# Interface substitutions in a nanobody designed against a histidine kinase domain protein

The starting design was a 112-residue nanobody (VHH) lying against helices of its target, a signal transduction histidine kinase dimerisation/phosphoacceptor domain-containing protein from Gammaproteobacteria. All structures and effects described here were predicted by computation, and none was measured.

Target sequence: MAIASAVRALLHELATPLTVLMSASDILHNRTPDVIQQSLDELRDISHQFGREVVELRTNLPNRIDQQSAVQAAAQIQQWVTDRQRHAIRLAELVGEIQAAAIHLPEPLLDKLLNQSLFGGLSELERVLSRLATLQAGDLESFE

Starting design: EVQLVESGGGLVQAGGSLRLSCVASGITVEGALMAWYRQPPGNERDWVATILGQLIAYADSVKGRFTVSRDNAKNTLYLQMNSLEPEDTATYYCWDYKSNIWGQGTLVTVSS

Here is the predicted structure of the unmutated complex.
Amino acid sequence: MAIASAVRALLHELATPLTVLMSASDILHNRTPDVIQQSLDELRDISHQFGREVVELRTNLPNRIDQQSAVQAAAQIQQWVTDRQRHAIRLAELVGEIQAAAIHLPEPLLDKLLNQSLFGGLSELERVLSRLATLQAGDLESFE
Amino acid sequence: EVQLVESGGGLVQAGGSLRLSCVASGITVEGALMAWYRQPPGNERDWVATILGQLIAYADSVKGRFTVSRDNAKNTLYLQMNSLEPEDTATYYCWDYKSNIWGQGTLVTVSS
């Protein structure tokens, strides 16, 4: 019995928001105001660490699963999300701090950094983490 | 058509409390990424707090004193402000990410 493609798809869905957050400072290129440089650096580091942890979780999922293992795997994924809640909160704090400090950027650059990258990435990250936090054993089972 | 209306501001002595409301129309507050900002007189807008689902984040300057919550039945976002300090004096704004709409603001004045 293969692991449900829906679970692997959810883990894969984390890649995009984490990549967007990790790459946010690239939008500015060498134009980053000094006052937000440390916050952008921390945001990049946390996002990168999160991405490595997602890859680790995905790699450690078994290719085959029985019903008892599906219960255990769902619980492990839920705990994995719980253990990383502090990182998600810190990312949200950094996004808010960057928004406040970045208000002087030209409007097109401000929109790209804040709405398309930072807040967009944060919104998608939370959506996927919420789905992972509520996984049940039935969500892991596939009959393909 | 998205409209955010803040209320509950006023004059309060240091150490006091106020509760701000942001009544939304044209969007659903439940599940929305929304935030509180403030603009001190003569200064730029500062971030105060963000709410998104179960995720709530606060600026260091307000952690432990301010609490964000919402009432989905009233489609309203709240900011409970306790242990107010004179440096909390500002116009407070509610903001919605998806619409990029700001409220008109509500003035909070904290006297010593």

Numbering is sequential along each chain and follows no antibody scheme. Binder Leu33 (CDR1), Trp95 and Tyr97 (both CDR3) gathered around target Phe119. In CDR2, Leu52 and Leu55 flanked target Glu126, and Ala57 faced target Ala92. In the framework, Trp47 covered target Glu93, Gly96 and Glu97, Tyr37 and Glu44 hydrogen-bonded to target Gln99 and His104 respectively, and Lys63 formed a salt bridge with target Glu93.

Each mutant was made from and compared with the parent, meaning the best design at that point. All substitutions were in the binder.

## Side chains of the binding loops

A57N replaced the alanine resting against target Ala92 and Glu93. The predicted grip was greatly loosened. No reliable binding arrangement emerged, perhaps because a larger, polar amide did not fit the methyl group's site.

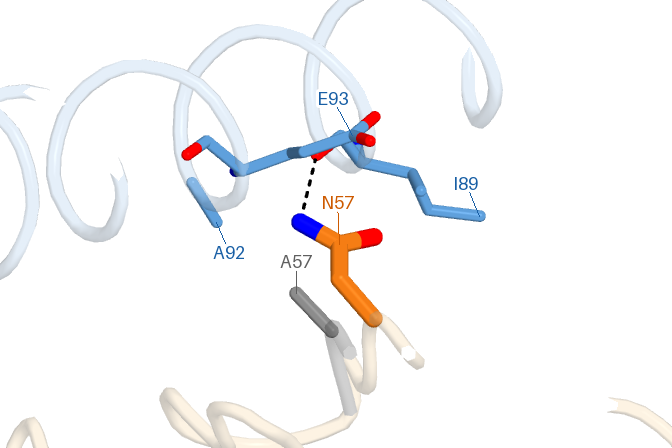
A57N beside target Ile89, Ala92 and Glu93, with the old side chain gray, the new one orange and target residues blue. Throughout, dashed lines are the polar contacts of just the one model drawn; the discussion ignores those that don't recur across predictions.

Y97N removed a tyrosine that touched target Asn115 and Phe119 and hydrogen-bonded to the backbone of target Asn115 and Gly120. Predicted affinity was essentially unchanged, and the parent was retained. The asparagine still met Phe119, while binder Glu44 lost its packing against target His104. The ring and its hydrogen bonds appeared dispensable.

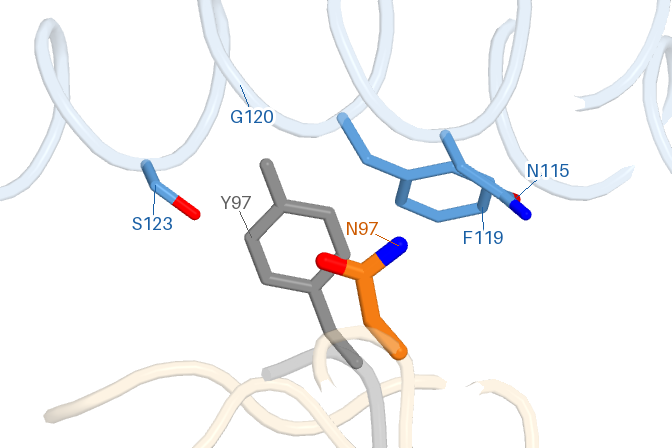
Y97N with target Asn115, Phe119, Gly120 and Ser123.

A57Y put an aromatic ring in place of the methyl facing target Ala92 and Glu93. Modelled engagement was sharply reduced. The binder could not be placed with confidence, again suggesting limited room.

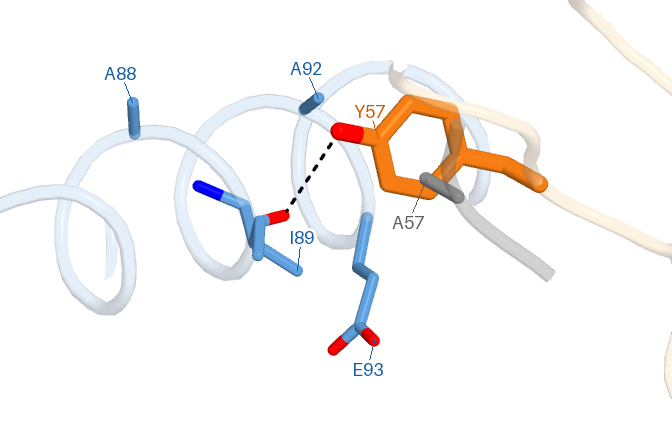
A57Y with target Ala88, Ile89, Ala92 and Glu93.

L52E+L55F altered Leu52, which contacted target Leu122, Ser123 and Glu126, and Leu55, which contacted target Ala88, Ile89 and Glu126. The computed hold became far weaker, with no dependable pose. Repulsion from Glu126 or crowding by the ring could have contributed.

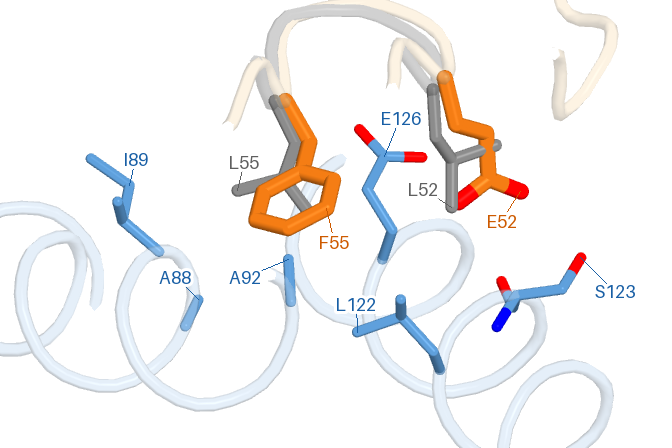
L52E+L55F laid onto the parent's pose, with target Ala88, Ile89, Ala92, Leu122, Ser123 and Glu126.

N100I changed a CDR3 residue that only grazed target Asn115. Expected affinity was lowered. The binding mode became uncertain, which so marginal a contact did not explain.

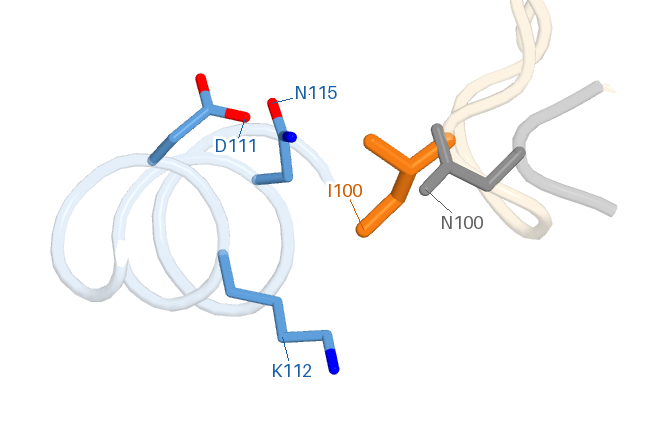
N100I with target Asp111, Lys112 and Asn115.

I56F+Y58L replaced CDR2 residues that brushed target Ile89 and Glu93, respectively. Predicted engagement was reduced, and the complex was poorly defined. These residues may help shape CDR2, although their effects were not separated.

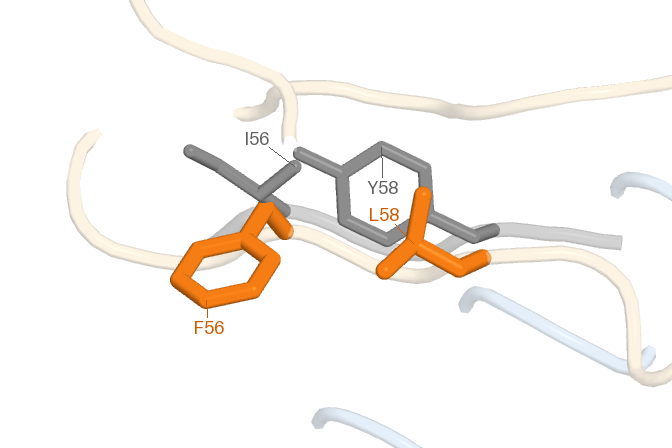
I56F+Y58L, with no target residue close enough to be drawn.

L33I+L52S altered the leucine on target Phe119 and the one on target Leu122, Ser123 and Glu126. The modelled grip was greatly loosened, and no trustworthy placement was found. Lost nonpolar surface at position 52 or altered branching at position 33 may have been responsible.

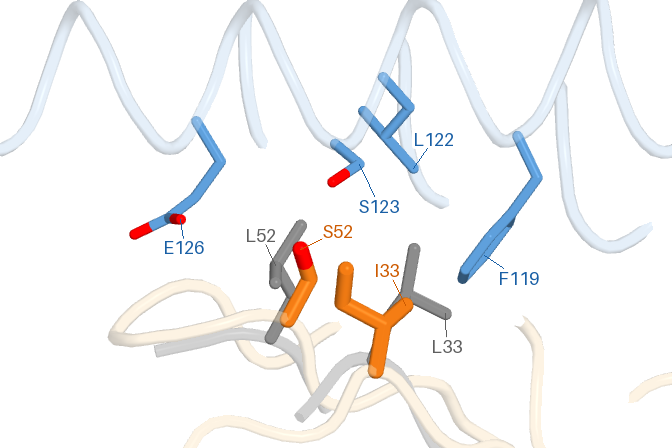
L33I+L52S with target Phe119, Leu122, Ser123 and Glu126.

## The helix bearing target Glu126

G53R added a side chain where the CDR2 glycine had scarcely reached target Glu126. Predicted affinity was raised, and this mutant became the parent. Arg53 lay against target Glu126 and Arg127 and formed a salt bridge with the glutamate. These contacts apparently outweighed losses elsewhere: binder Leu52 left target Leu122, binder Ala57 left target Glu93, and binder Asp60 approached the like-charged Glu93.

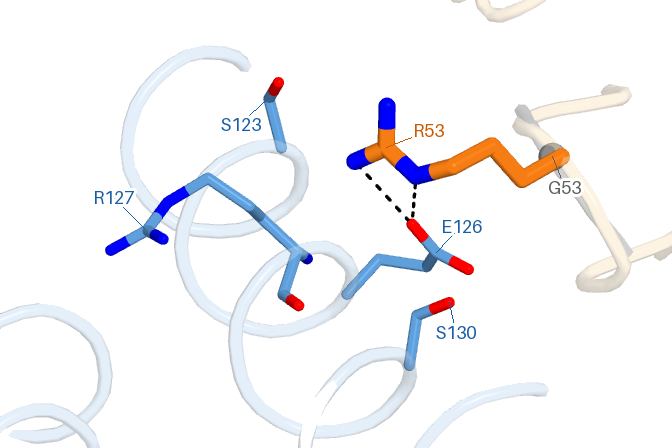
G53R with target Ser123, Glu126, Arg127 and Ser130.

L33Y+Q54S replaced Leu33, then against target Phe119 and Ser123, and Gln54, in faint contact with target Glu126. Computed engagement improved, and both substitutions were carried forward. Tyr33 met target Phe119 and Leu122, and Ser54 hydrogen-bonded to Glu126. Binder Leu52 regained Leu122, while binder Tyr97 lost its bond to the backbone of target Gly120. Aromatic packing, the new hydrogen bond or both could have supplied the gain.

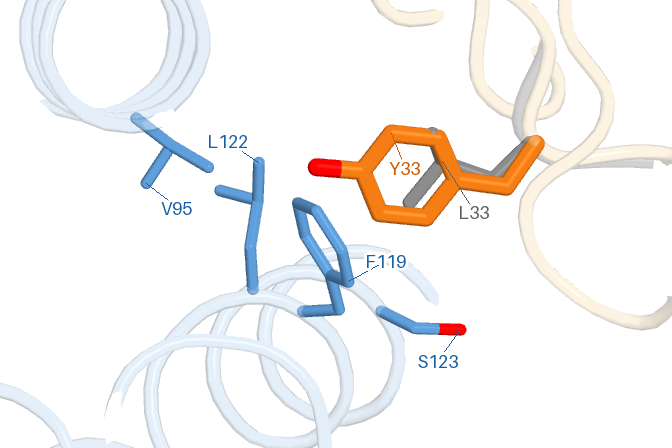
L33Y with target Val95, Phe119, Leu122 and Ser123.

S54T added a methyl to the serine bonded to target Glu126. The predicted hold was weakened. Thr54 bonded to Glu126 through both side chain and backbone, and binder Tyr97 recovered its bond to target Gly120. However, binder Tyr37 lost its hydrogen bond to target Gln99, and target Ser123 lost packing from binder Leu52 and a backbone hydrogen bond with binder Arg53. The branched residue may have shifted the binder's seating.

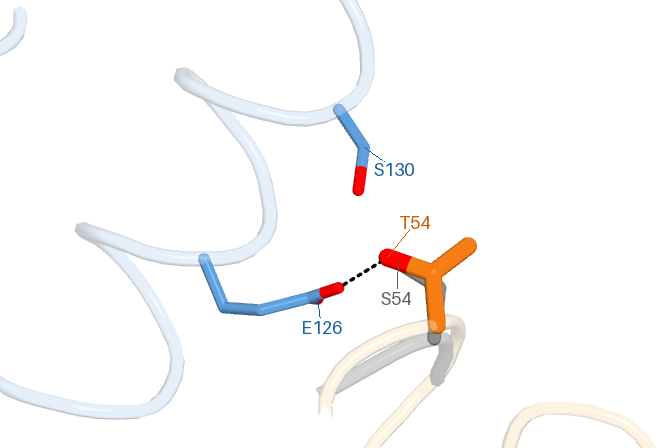
S54T with target Glu126 and Ser130.

## The CDR2 strands

A57S added a hydroxyl to the alanine lying on target Ala92. Expected affinity fell steeply. Ser57 contacted target Glu93 instead. Together with the asparagine and tyrosine mutants, this suggested a site suited to a very small, nonpolar side chain.

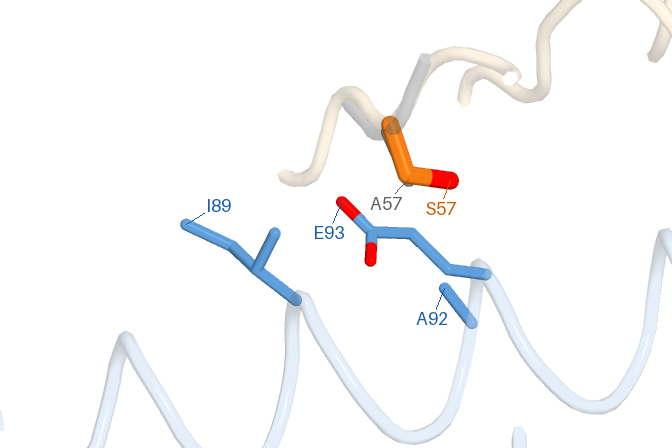
A57S with target Ile89, Ala92 and Glu93.

I56W enlarged a residue that skimmed target Ile89. Modelled engagement was reduced. The tryptophan remained just as peripheral, and binder Ser54 gained a backbone hydrogen bond to target Glu126, so the contacts did not account for the decline.

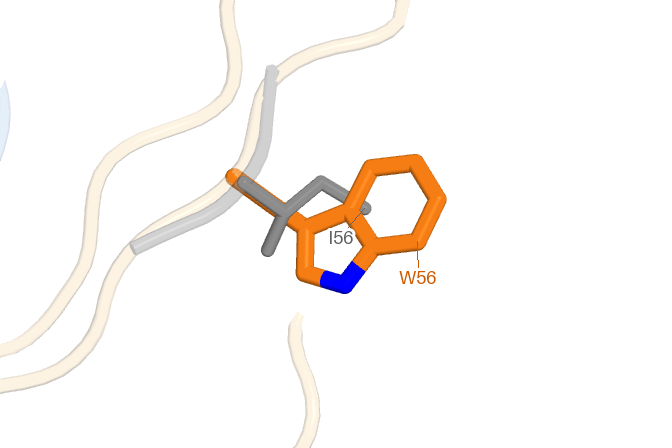
I56W, with no target residue near enough to be shown.

L52Y+Y58F changed the leucine against target Leu122, Ser123 and Glu126 and the tyrosine at the edge of target Glu93. The computed grip was greatly loosened, leaving no credible pose. A ring at position 52 may have been too bulky, but Leu52 had only been replaced in combinations, so the cause remained open.

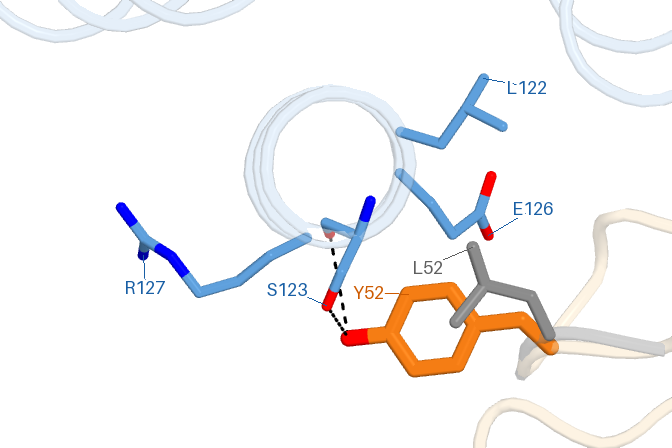
L52Y with target Leu122, Ser123, Glu126 and Arg127.

## Contacts around target Phe119 and Glu126

W95D+Y97W replaced Trp95, then on target Gln99 and Phe119, and Tyr97, also on Phe119. Predicted affinity was much lower. Asp95 hydrogen-bonded to Gln99 but no longer reached Phe119. Trp97 spread over target Val95, Gly96, Gln99 and Phe119 and also bonded to Gln99, and binder Leu55 gained target Leu122. These additions may have failed to offset the exchange of a large aromatic for a charge at position 95.

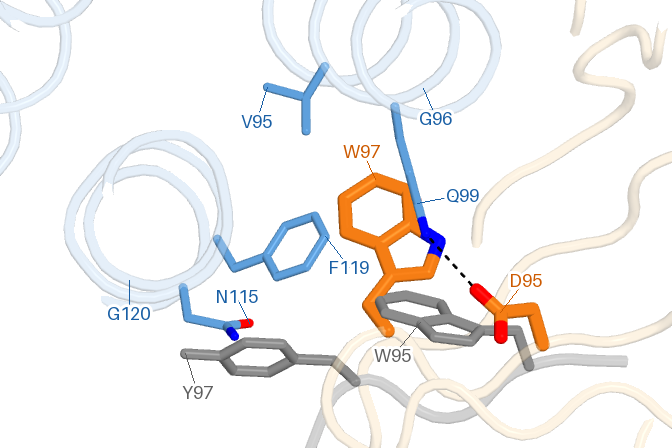
W95D+Y97W with target Val95, Gly96, Gln99, Asn115, Phe119 and Gly120.

L55F, now alone, altered the leucine nestled among target Ala88, Ile89, Ala92 and Glu126. Expected engagement was sharply reduced. Phe55 kept the same partners, and binder Ser54 gained a backbone bond to Glu126, but packing was lost between binder Leu52 and target Ser123 and between binder Arg53 and Glu126. The rigid ring possibly displaced its neighbors.

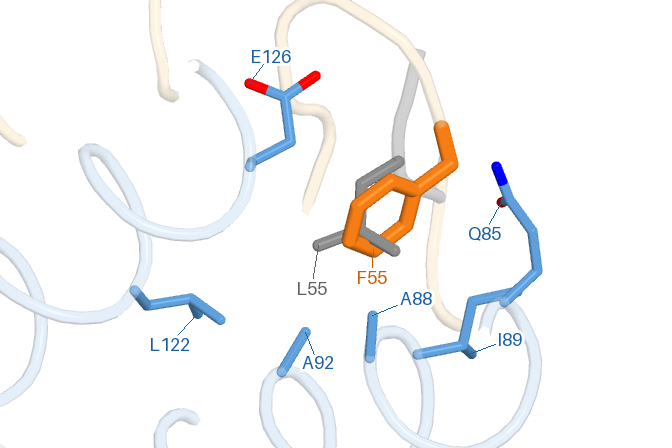
L55F with target Gln85, Ala88, Ile89, Ala92, Leu122 and Glu126.

Y97E exchanged the tyrosine on target Phe119 for an acidic residue. The predicted grip was tightened, and this mutant became the parent. Binder Glu97 still lay against Phe119, and binder Tyr37 gained a hydrogen bond to the backbone of target Gly96. No new salt bridge appeared, so the benefit may have come from subtly better seating. Ring removal alone seemed insufficient, since asparagine had been neutral in an earlier parent.

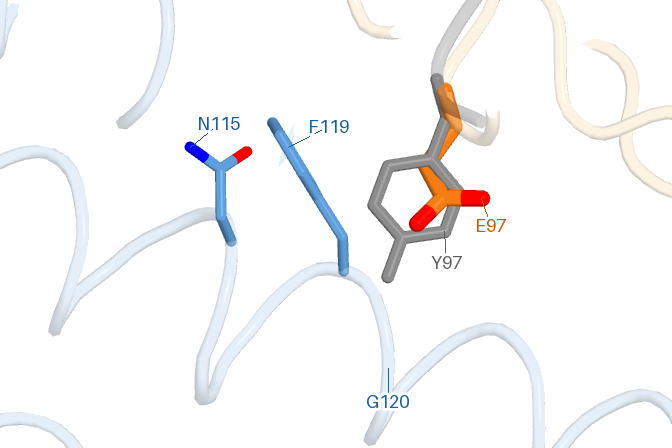
Y97E with target Asn115, Phe119 and Gly120.

R53N removed the arginine that lay against target Glu126 and paired with its charge. Computed affinity was neither appreciably raised nor lowered, and the parent was retained. Asn53 touched and hydrogen-bonded to Glu126, and binder Ala57 regained target Glu93. A neutral polar partner apparently served about as well as a charged one.

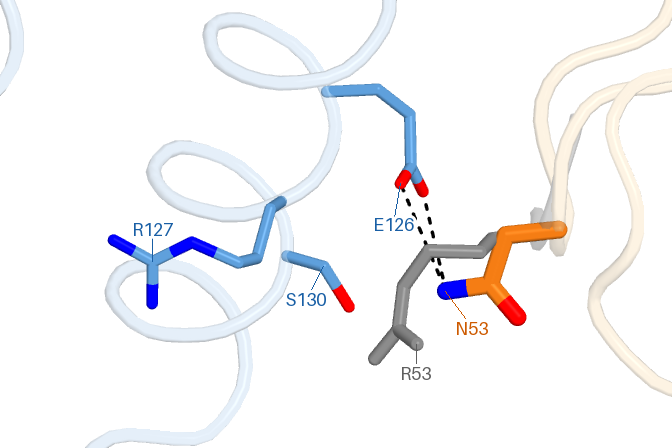
R53N with target Glu126, Arg127 and Ser130.

## The interface as a whole

The best design carried L33Y+G53R+Q54S+Y97E. It was predicted to bind far better than the starting design, through a confidently modelled interface.

Final design: EVQLVESGGGLVQAGGSLRLSCVASGITVEGAYMAWYRQPPGNERDWVATILRSLIAYADSVKGRFTVSRDNAKNTLYLQMNSLEPEDTATYYCWDEKSNIWGQGTLVTVSS

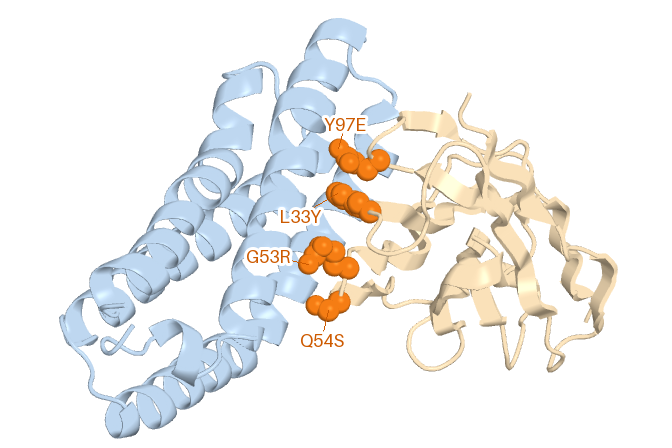
The final complex, with the target pale blue, the binder pale orange and side chains differing from the start as orange spheres.

The predictions favored nonpolar packing across the target's helices, bordered by polar partners for target Glu126. Binder Tyr33 and Trp95 provided aromatic cover for target Phe119, leucines at binder positions 52 and 55 fitted against target Leu122 and Ile89 respectively, and alanine was preferred at binder position 57. Facing Glu126, binder position 53 accepted arginine or asparagine, and position 54 fared better with serine than threonine. Binder position 97 needed no ring and did best as glutamate. Framework residues Tyr37, Glu44, Trp47 and Lys63 completed the interface, although none was varied.

The predictions argued against larger or polar residues at binder position 57, phenylalanine at 55, tryptophan at 56 and isoleucine at 100. Replacing binder Leu52 or Trp95 also looked unfavorable, though that evidence came only from paired substitutions. Added bulk or extra hydrogen bonds did not by themselves improve predicted binding, particularly where existing contacts were lost.